Target, the DNA-binding transcriptional regulator ModE from Bacillota (possibly a single domain): MDHLRYHLTVRLYRQDKSFGPGPMRLLRGVEEGGSLHQAAEAMGMSYSKAWTLLRKLEKEWGFTLLDRQPGGPKGGGSVLTPEGRDLLERYEAMCAQVEQAAQKAFAQYFQ

Starting binder, a nanobody numbered sequentially rather than by an antibody scheme: QVQLVESGGGLVQPGRSLRLSCAASGYTIRRAAMAWYRQAPGKQRELVASIFRRGITVYADSVKGRFTISRDNGKNTVYLQMNSLKPEDTAVYYCNVFGYDYWGQGTQVTVSS

Modelled complex:
Amino acid sequence: MDHLRYHLTVRLYRQDKSFGPGPMRLLRGVEEGGSLHQAAEAMGMSYSKAWTLLRKLEKEWGFTLLDRQPGGPKGGGSVLTPEGRDLLERYEAMCAQVEQAAQKAFAQYFQ
Amino acid sequence: QVQLVESGGGLVQPGRSLRLSCAASGYTIRRAAMAWYRQAPGKQRELVASIFRRGITVYADSVKGRFTISRDNGKNTVYLQMNSLKPEDTAVYYCNVFGYDYWGQGTQVTVSS
């Protein structure tokens, strides 16, 4: 009775590969931890798959999402490009606005 | 481990204000999207306000103009300033990273005569 709920997923396409929850989590993980390998591991995704996914998106969107992080203790970390940060922030902000609209509609029609 | 501790709730009369705080440890909020949610008895938890890395904010229509989300990166803390409180704002308020599925105990806000 009071346990009805909904979930939303937003996926953006320029061509074949969506920018959605998977790429978002990878980019958030790099932003937080500085490593694509660790971000992929945290999601249960192989580094090779994560790399292939992001390269496909970079080609389709026309800009890079990650740069190498120079000078780290291990010499091999990653950071988001300005374009990658912009995409991530805009996607997350869009998701928040869609969630607000969904909450309003859900209350109107199902509560 | 990431820890988010909410505080600042209480019982207040309609029209009054409260400021909620969310102290984070084990997690750097400067590089994160942060949000406040609330849950009233018998209802689904709802997104109230979000603040993104560059300072963009998003609010539920029901709180626009009354609530303000902000953060202090130096204190690693997120705030929710709640003005002109209404009985409909009564809920447990939760702070979280936007979209994460971790939930603490929250802080109770009760708006009642």

The site was mostly helical. One target stretch carried Met24, Arg28, Glu31 and Glu32. Another ran from Arg85 to Phe106, with acidic Asp86, Glu89, Glu92 and Glu99 around the small side chains of Ala93, Cys95 and Ala96. The nanobody met this surface with its CDR loops and part of its framework. Every structure and outcome here was computed, and none was measured. Each step edited the baseline, the best design up to that point.

## Step 1: Y27K and F52R

With Y27K in CDR1 and F52R in CDR2, the modelled interface deteriorated sharply. Binder Tyr27 had hydrogen-bonded to target Glu32, and binder Phe52 had covered target Glu89, Glu92, Ala93 and Ala96. Positive charges might seem suited to these glutamates, but both aromatic rings were lost, and the complex could not be modelled reliably.

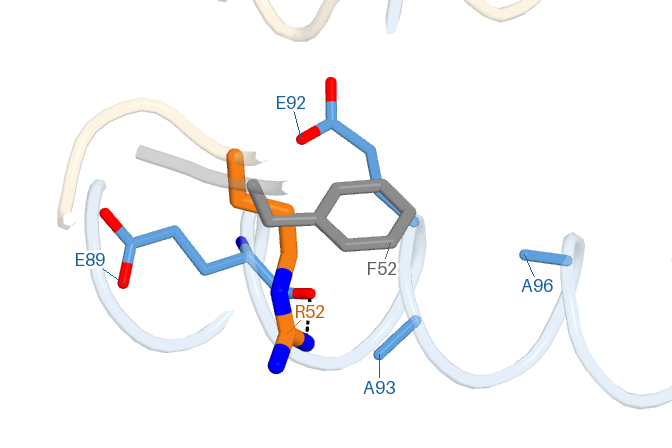
F52R beside target Glu89, Glu92, Ala93 and Ala96, with the old side chain gray, the new one orange and target residues blue. These views use one predicted model apiece and draw its polar contacts as dashes; the description keeps to bonds found in a majority of the models.

## Step 2: F52I and F98N

Pairing F52I with F98N in CDR3 made predicted binding much weaker. Binder Phe98 had lain against target Glu92, Cys95 and Ala96, sharing a patch with binder Phe52. No dependable pose emerged, perhaps because the smaller replacements left that patch poorly covered.

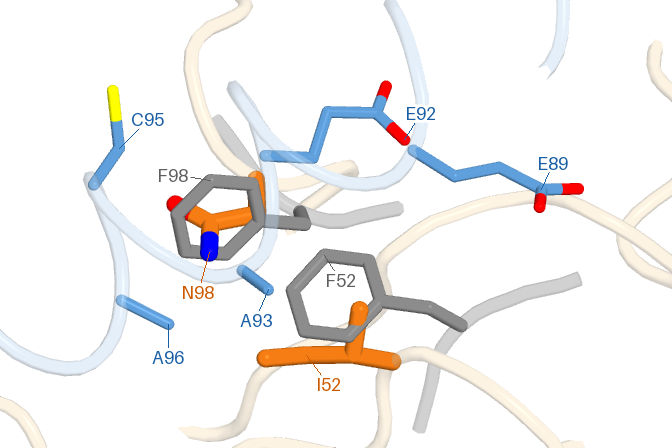
F52I and F98N with target Glu89, Glu92, Ala93, Cys95 and Ala96.

## Step 3: V58F

Predicted affinity decreased with V58F in CDR2. Binder Val58 had rested on target Ala96 and Gln97. The variant's placement was uncertain, but a phenyl ring may have been too bulky so close to the helix.

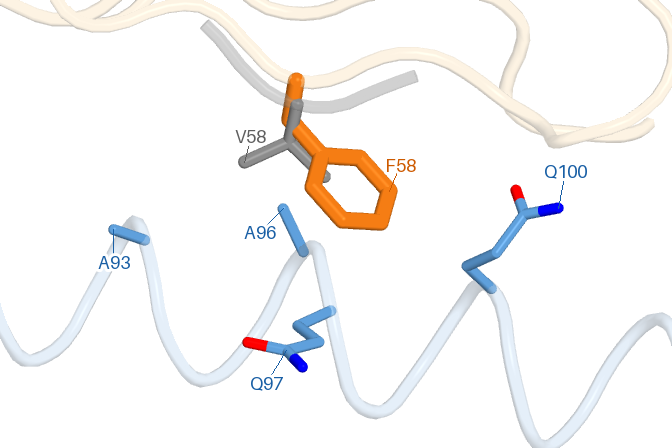
V58F near target Ala93, Ala96, Gln97 and Gln100.

## Step 4: Y100R

Y100R in CDR3 left predicted binding essentially unchanged. Binder Tyr100 had packed against target Arg28 and hydrogen-bonded to target Glu32. Arginine kept the packing and formed a salt bridge with Glu32, but brought its charge close to Arg28, so attraction and repulsion may have cancelled. The edit was not retained.

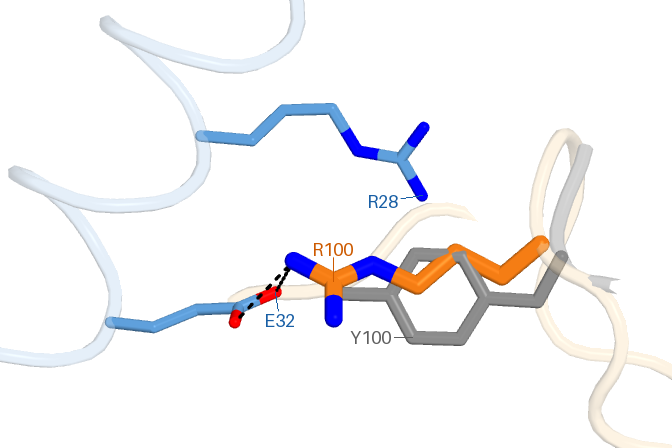
Y100R with target Arg28 and Glu32.

## Step 5: V58L and V97T

V58L with V97T in CDR3 was computed to be unfavorable. Binder Val97 had only grazed target Arg28, and the variant had no trustworthy pose. Leucine may have crowded target Ala96 and Gln97, as suspected for phenylalanine, though the threonine could also have contributed.

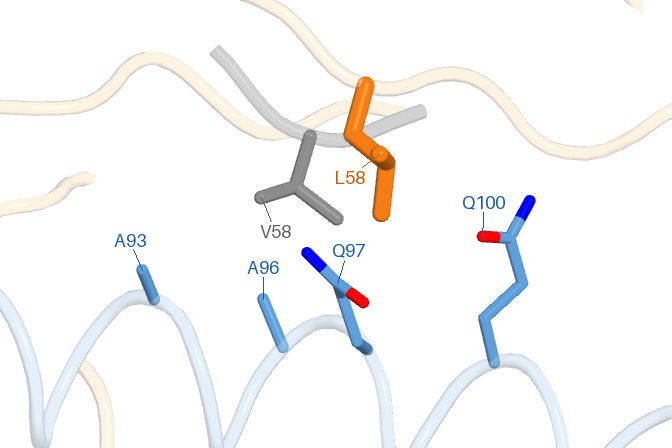
V58L near target Ala93, Ala96, Gln97 and Gln100.

## Step 6: F98M

F98M alone was predicted to diminish binding greatly, and no convincing complex was obtained. Methionine is hydrophobic but flexible, which suggested that the surface at target Glu92, Cys95 and Ala96 needed a flat, rigid ring.

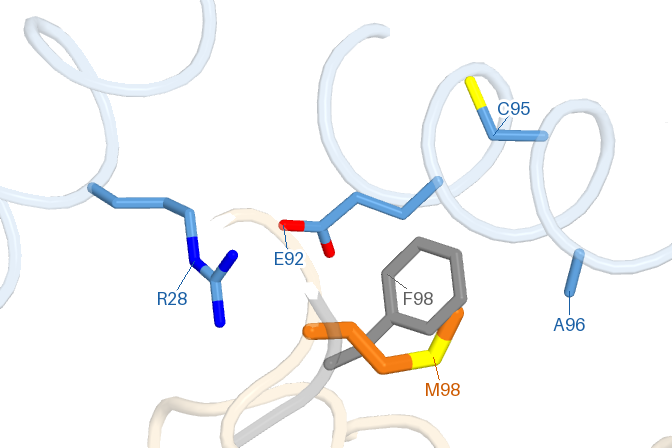
F98M with target Arg28, Glu92, Cys95 and Ala96.

## Step 7: R53N and G55L

After the CDR2 edits R53N and G55L, predicted affinity decreased steeply. Binder Arg53 had formed a salt bridge with target Glu92 and packed against target Leu88, while binder Gly55 had skimmed target Glu89. Replacing glycine can strain a turn, but with the pose unresolved, neither edit could be singled out.

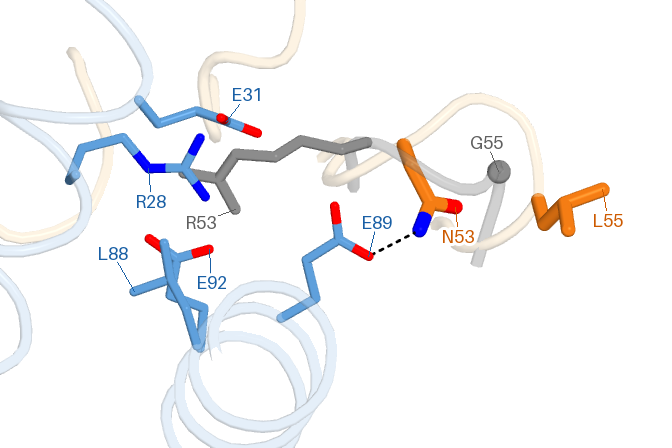
R53N and G55L with target Arg28, Glu31, Leu88, Glu89 and Glu92.

## Step 8: F98Y and Y100R

The modelled interface improved with F98Y and Y100R. Binder Tyr98 kept a ring on target Ala96 and added hydrogen bonds to target Glu99 and the backbone of Cys95 and Ala96. Binder Tyr37 also engaged that glutamate, and binder Arg100 paired with target Glu32. Since Y100R alone had been neutral, the new hydroxyl was the likelier source of the gain. Both edits entered the baseline.

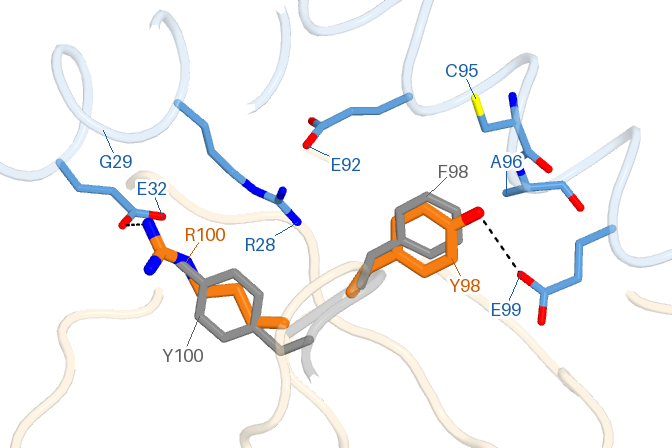
F98Y and Y100R with target Arg28, Glu32, Glu92, Cys95, Ala96 and Glu99.

## Step 9: I56T and Y98N

I56T in CDR2 plus Y98N gave far weaker predicted binding and no reliable pose. Binder Ile56 had leaned on target Glu89. Asparagine at binder position 98 could still hydrogen-bond, but lacked tyrosine's ring and reach toward target Glu99. That explanation fitted steps 2 and 6, although I56T was not tested separately.

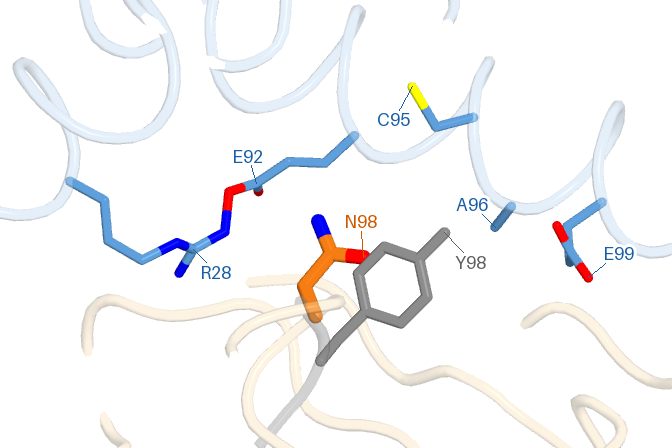
Y98N with target Arg28, Glu92, Cys95, Ala96 and Glu99.

## Step 10: F52H

Predicted affinity held about level with F52H. Binder His52 still packed against target Glu92 and Ala93 but gave up Glu89 and Ala96, while binder Asp61 gained a hydrogen bond to target Gln100. A smaller, polar ring was apparently tolerated. The baseline kept phenylalanine.

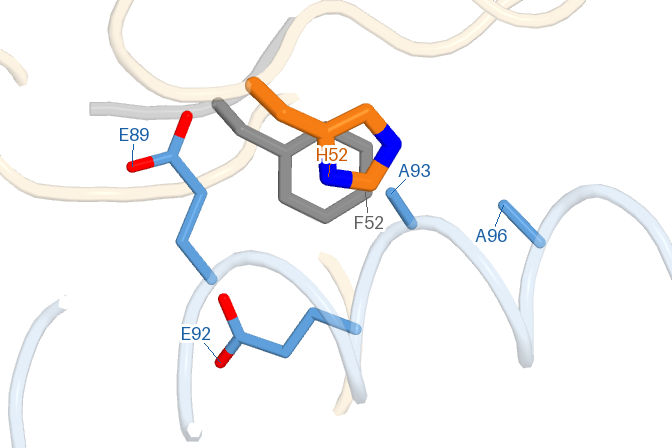
F52H with target Glu89, Glu92, Ala93 and Ala96.

## Step 11: Y27K

On its own, Y27K was computed to be unfavorable. Binder Lys27 made no lasting target contact, so tyrosine's packing and hydrogen bond with target Glu32 were lost with no salt bridge in return. Binder Tyr37 and Tyr98 also lost their hydrogen bonds to target Glu99, suggesting a wider shift.

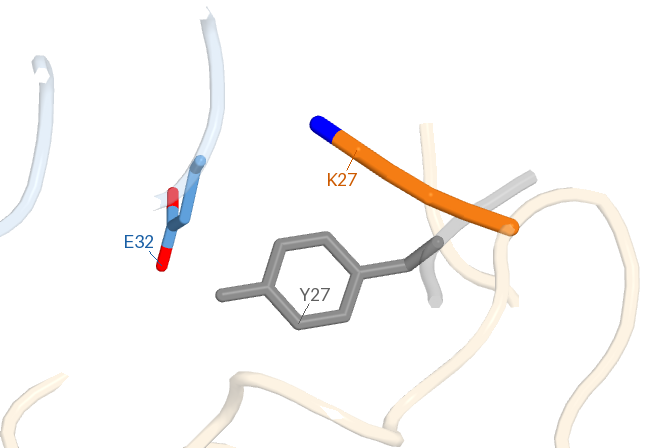
Y27K near target Glu32.

## Step 12: Y27W and G99L

Y27W with G99L in CDR3 made little difference to predicted binding. Binder Trp27 did not hold on to target Glu32, whereas binder Leu99 packed against target Met24, where glycine had offered no side chain. A loss and a gain may have balanced, and neither edit was kept.

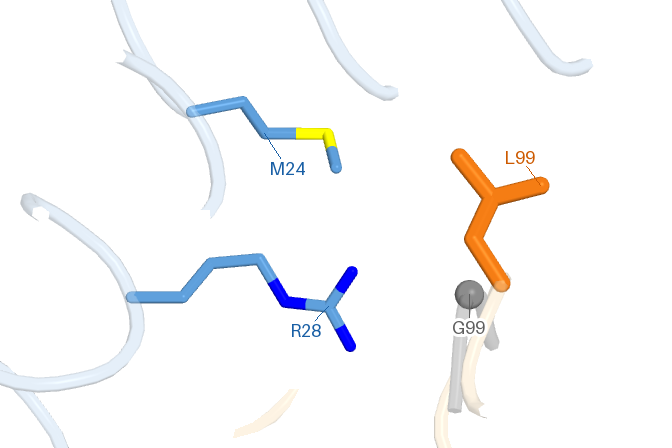
G99L with target Met24 and Arg28.

## Step 13: F52L and I56V

Predicted binding was weaker with F52L and I56V. Of the target patch under the old ring, binder Leu52 retained only Ala93, and binder Val56 no longer reached target Glu89. Both edits reduced coverage of the helix, so either could have been responsible.

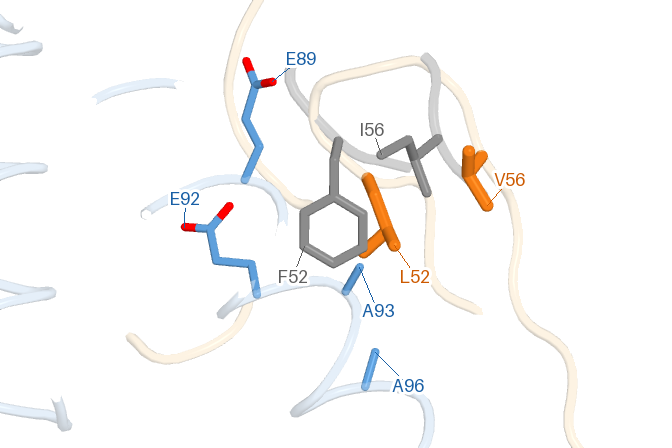
F52L and I56V with target Glu89, Glu92, Ala93 and Ala96.

## Step 14: A33H

A33H in CDR1 caused the modelled interface to deteriorate severely. Binder Ala33 had made only marginal contact with target Glu92. Histidine yielded no credible pose, possibly because there was room for little more than a methyl group.

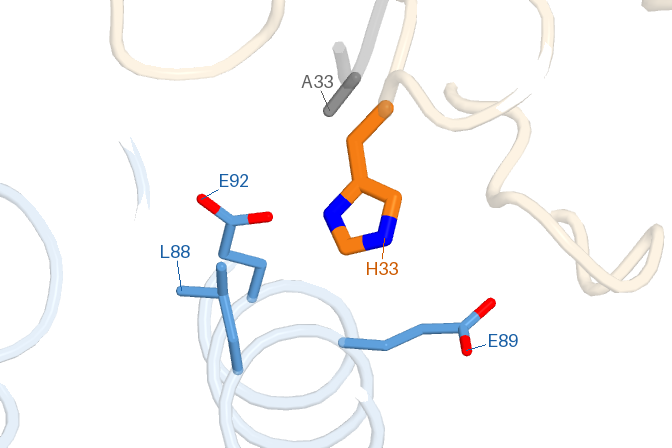
A33H near target Leu88, Glu89 and Glu92.

## Step 15: R53S and I56R

R53S and I56R together were predicted to boost binding. In this baseline, binder Arg53 had formed a salt bridge with target Glu31 but sat near positively charged target Arg85. Binder Ser53 only brushed target Glu89, and binder Arg56 lightly touched target Glu89, Arg90 and Ala93. Relief of repulsion may have helped, as may the new packing of binder Tyr98 on target Glu92, but the contacts gave no clear explanation. Both edits were carried forward.

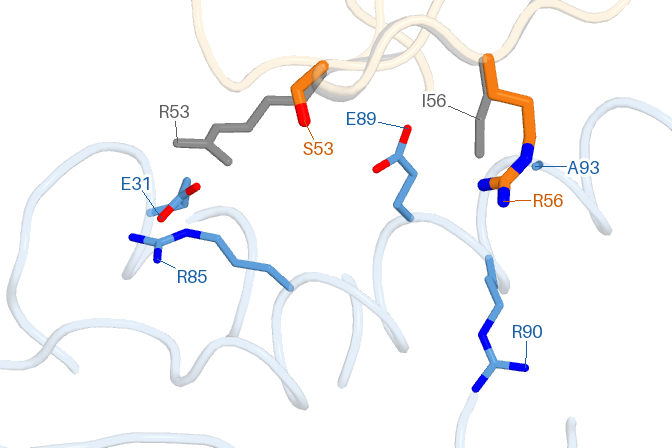
R53S and I56R with target Glu31, Arg85, Glu89, Arg90 and Ala93.

## Step 16: G99L

Predicted affinity increased with G99L alone. Where glycine had hardly reached target Met24, binder Leu99 packed against target Met24, Glu92 and Cys95, apparently filling a partly hydrophobic gap between the helices. Binder Arg100 also settled against target Arg28. This hinted that Y27W had masked a benefit in step 12, although the baseline had changed since then. Leu99 joined the baseline.

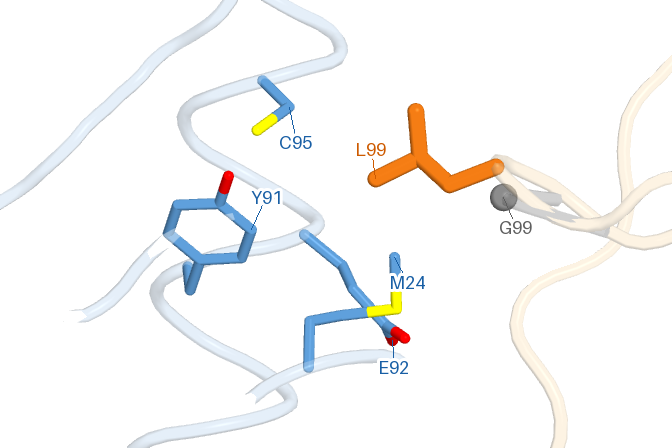
G99L with target Met24, Tyr91, Glu92 and Cys95.

## Step 17: Y27I and S53L

With Y27I and S53L, the modelled interface deteriorated. Binder Ile27 still packed against target Glu32 but could not hydrogen-bond to it. Binder Ser53 had by now formed a side-chain hydrogen bond to target Glu89; leucine kept only the backbone bond and leaned on target Arg85. Each edit removed a hydroxyl from beside a carboxylate, a plausible cost in both cases, and both were dropped.

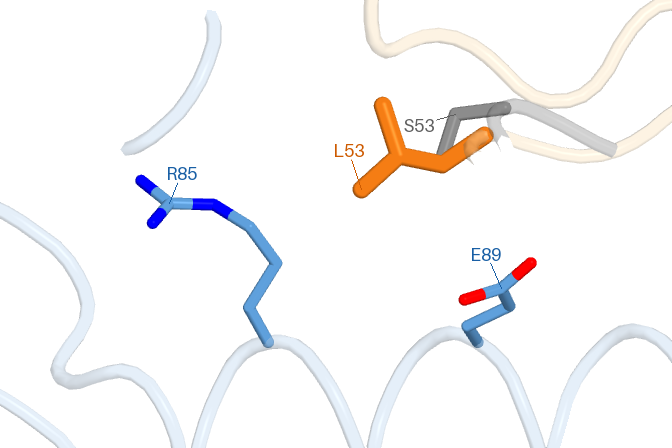
S53L with target Arg85 and Glu89.

## The resulting design

The best design came from step 16 and carried R53S, I56R, F98Y, G99L and Y100R. Its predicted binding was much stronger than that of the start, and its interface was modelled with confidence.

Final sequence: QVQLVESGGGLVQPGRSLRLSCAASGYTIRRAAMAWYRQAPGKQRELVASIFSRGRTVYADSVKGRFTISRDNGKNTVYLQMNSLKPEDTAVYYCNVYLRDYWGQGTQVTVSS

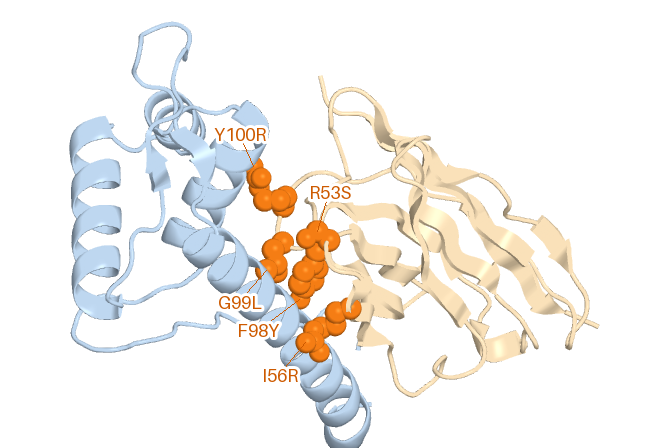
The final complex, with the target pale blue, the binder pale orange and side chains that differ from the start as orange spheres.

## What the predictions favor

The predictions favored rings over the helix around target Ala93 and Ala96: phenylalanine or histidine at binder position 52, and tyrosine at 98, whose hydroxyl could reach target Glu99. Leucine at binder position 99 suited the surface at target Met24 and Cys95.

Around this core, they favored polar partners for the target's acids. Binder Tyr27 and Arg100 met Glu32, binder Arg31 met Glu31, and binder Ser53 and Arg54 met Glu89, with Arg54 also reaching Asp86. Ser53 was favorable in company with Arg56, so their separate value remained unknown. The unedited framework added support through binder Tyr37, Leu47 and Asp61, along target Ala96 to Lys104.

The predictions argued against removing the rings at binder positions 52 and 98, replacing Tyr27, or enlarging Ala33 or Val58. Adding positive charge near a target glutamate was not enough by itself to strengthen predicted binding.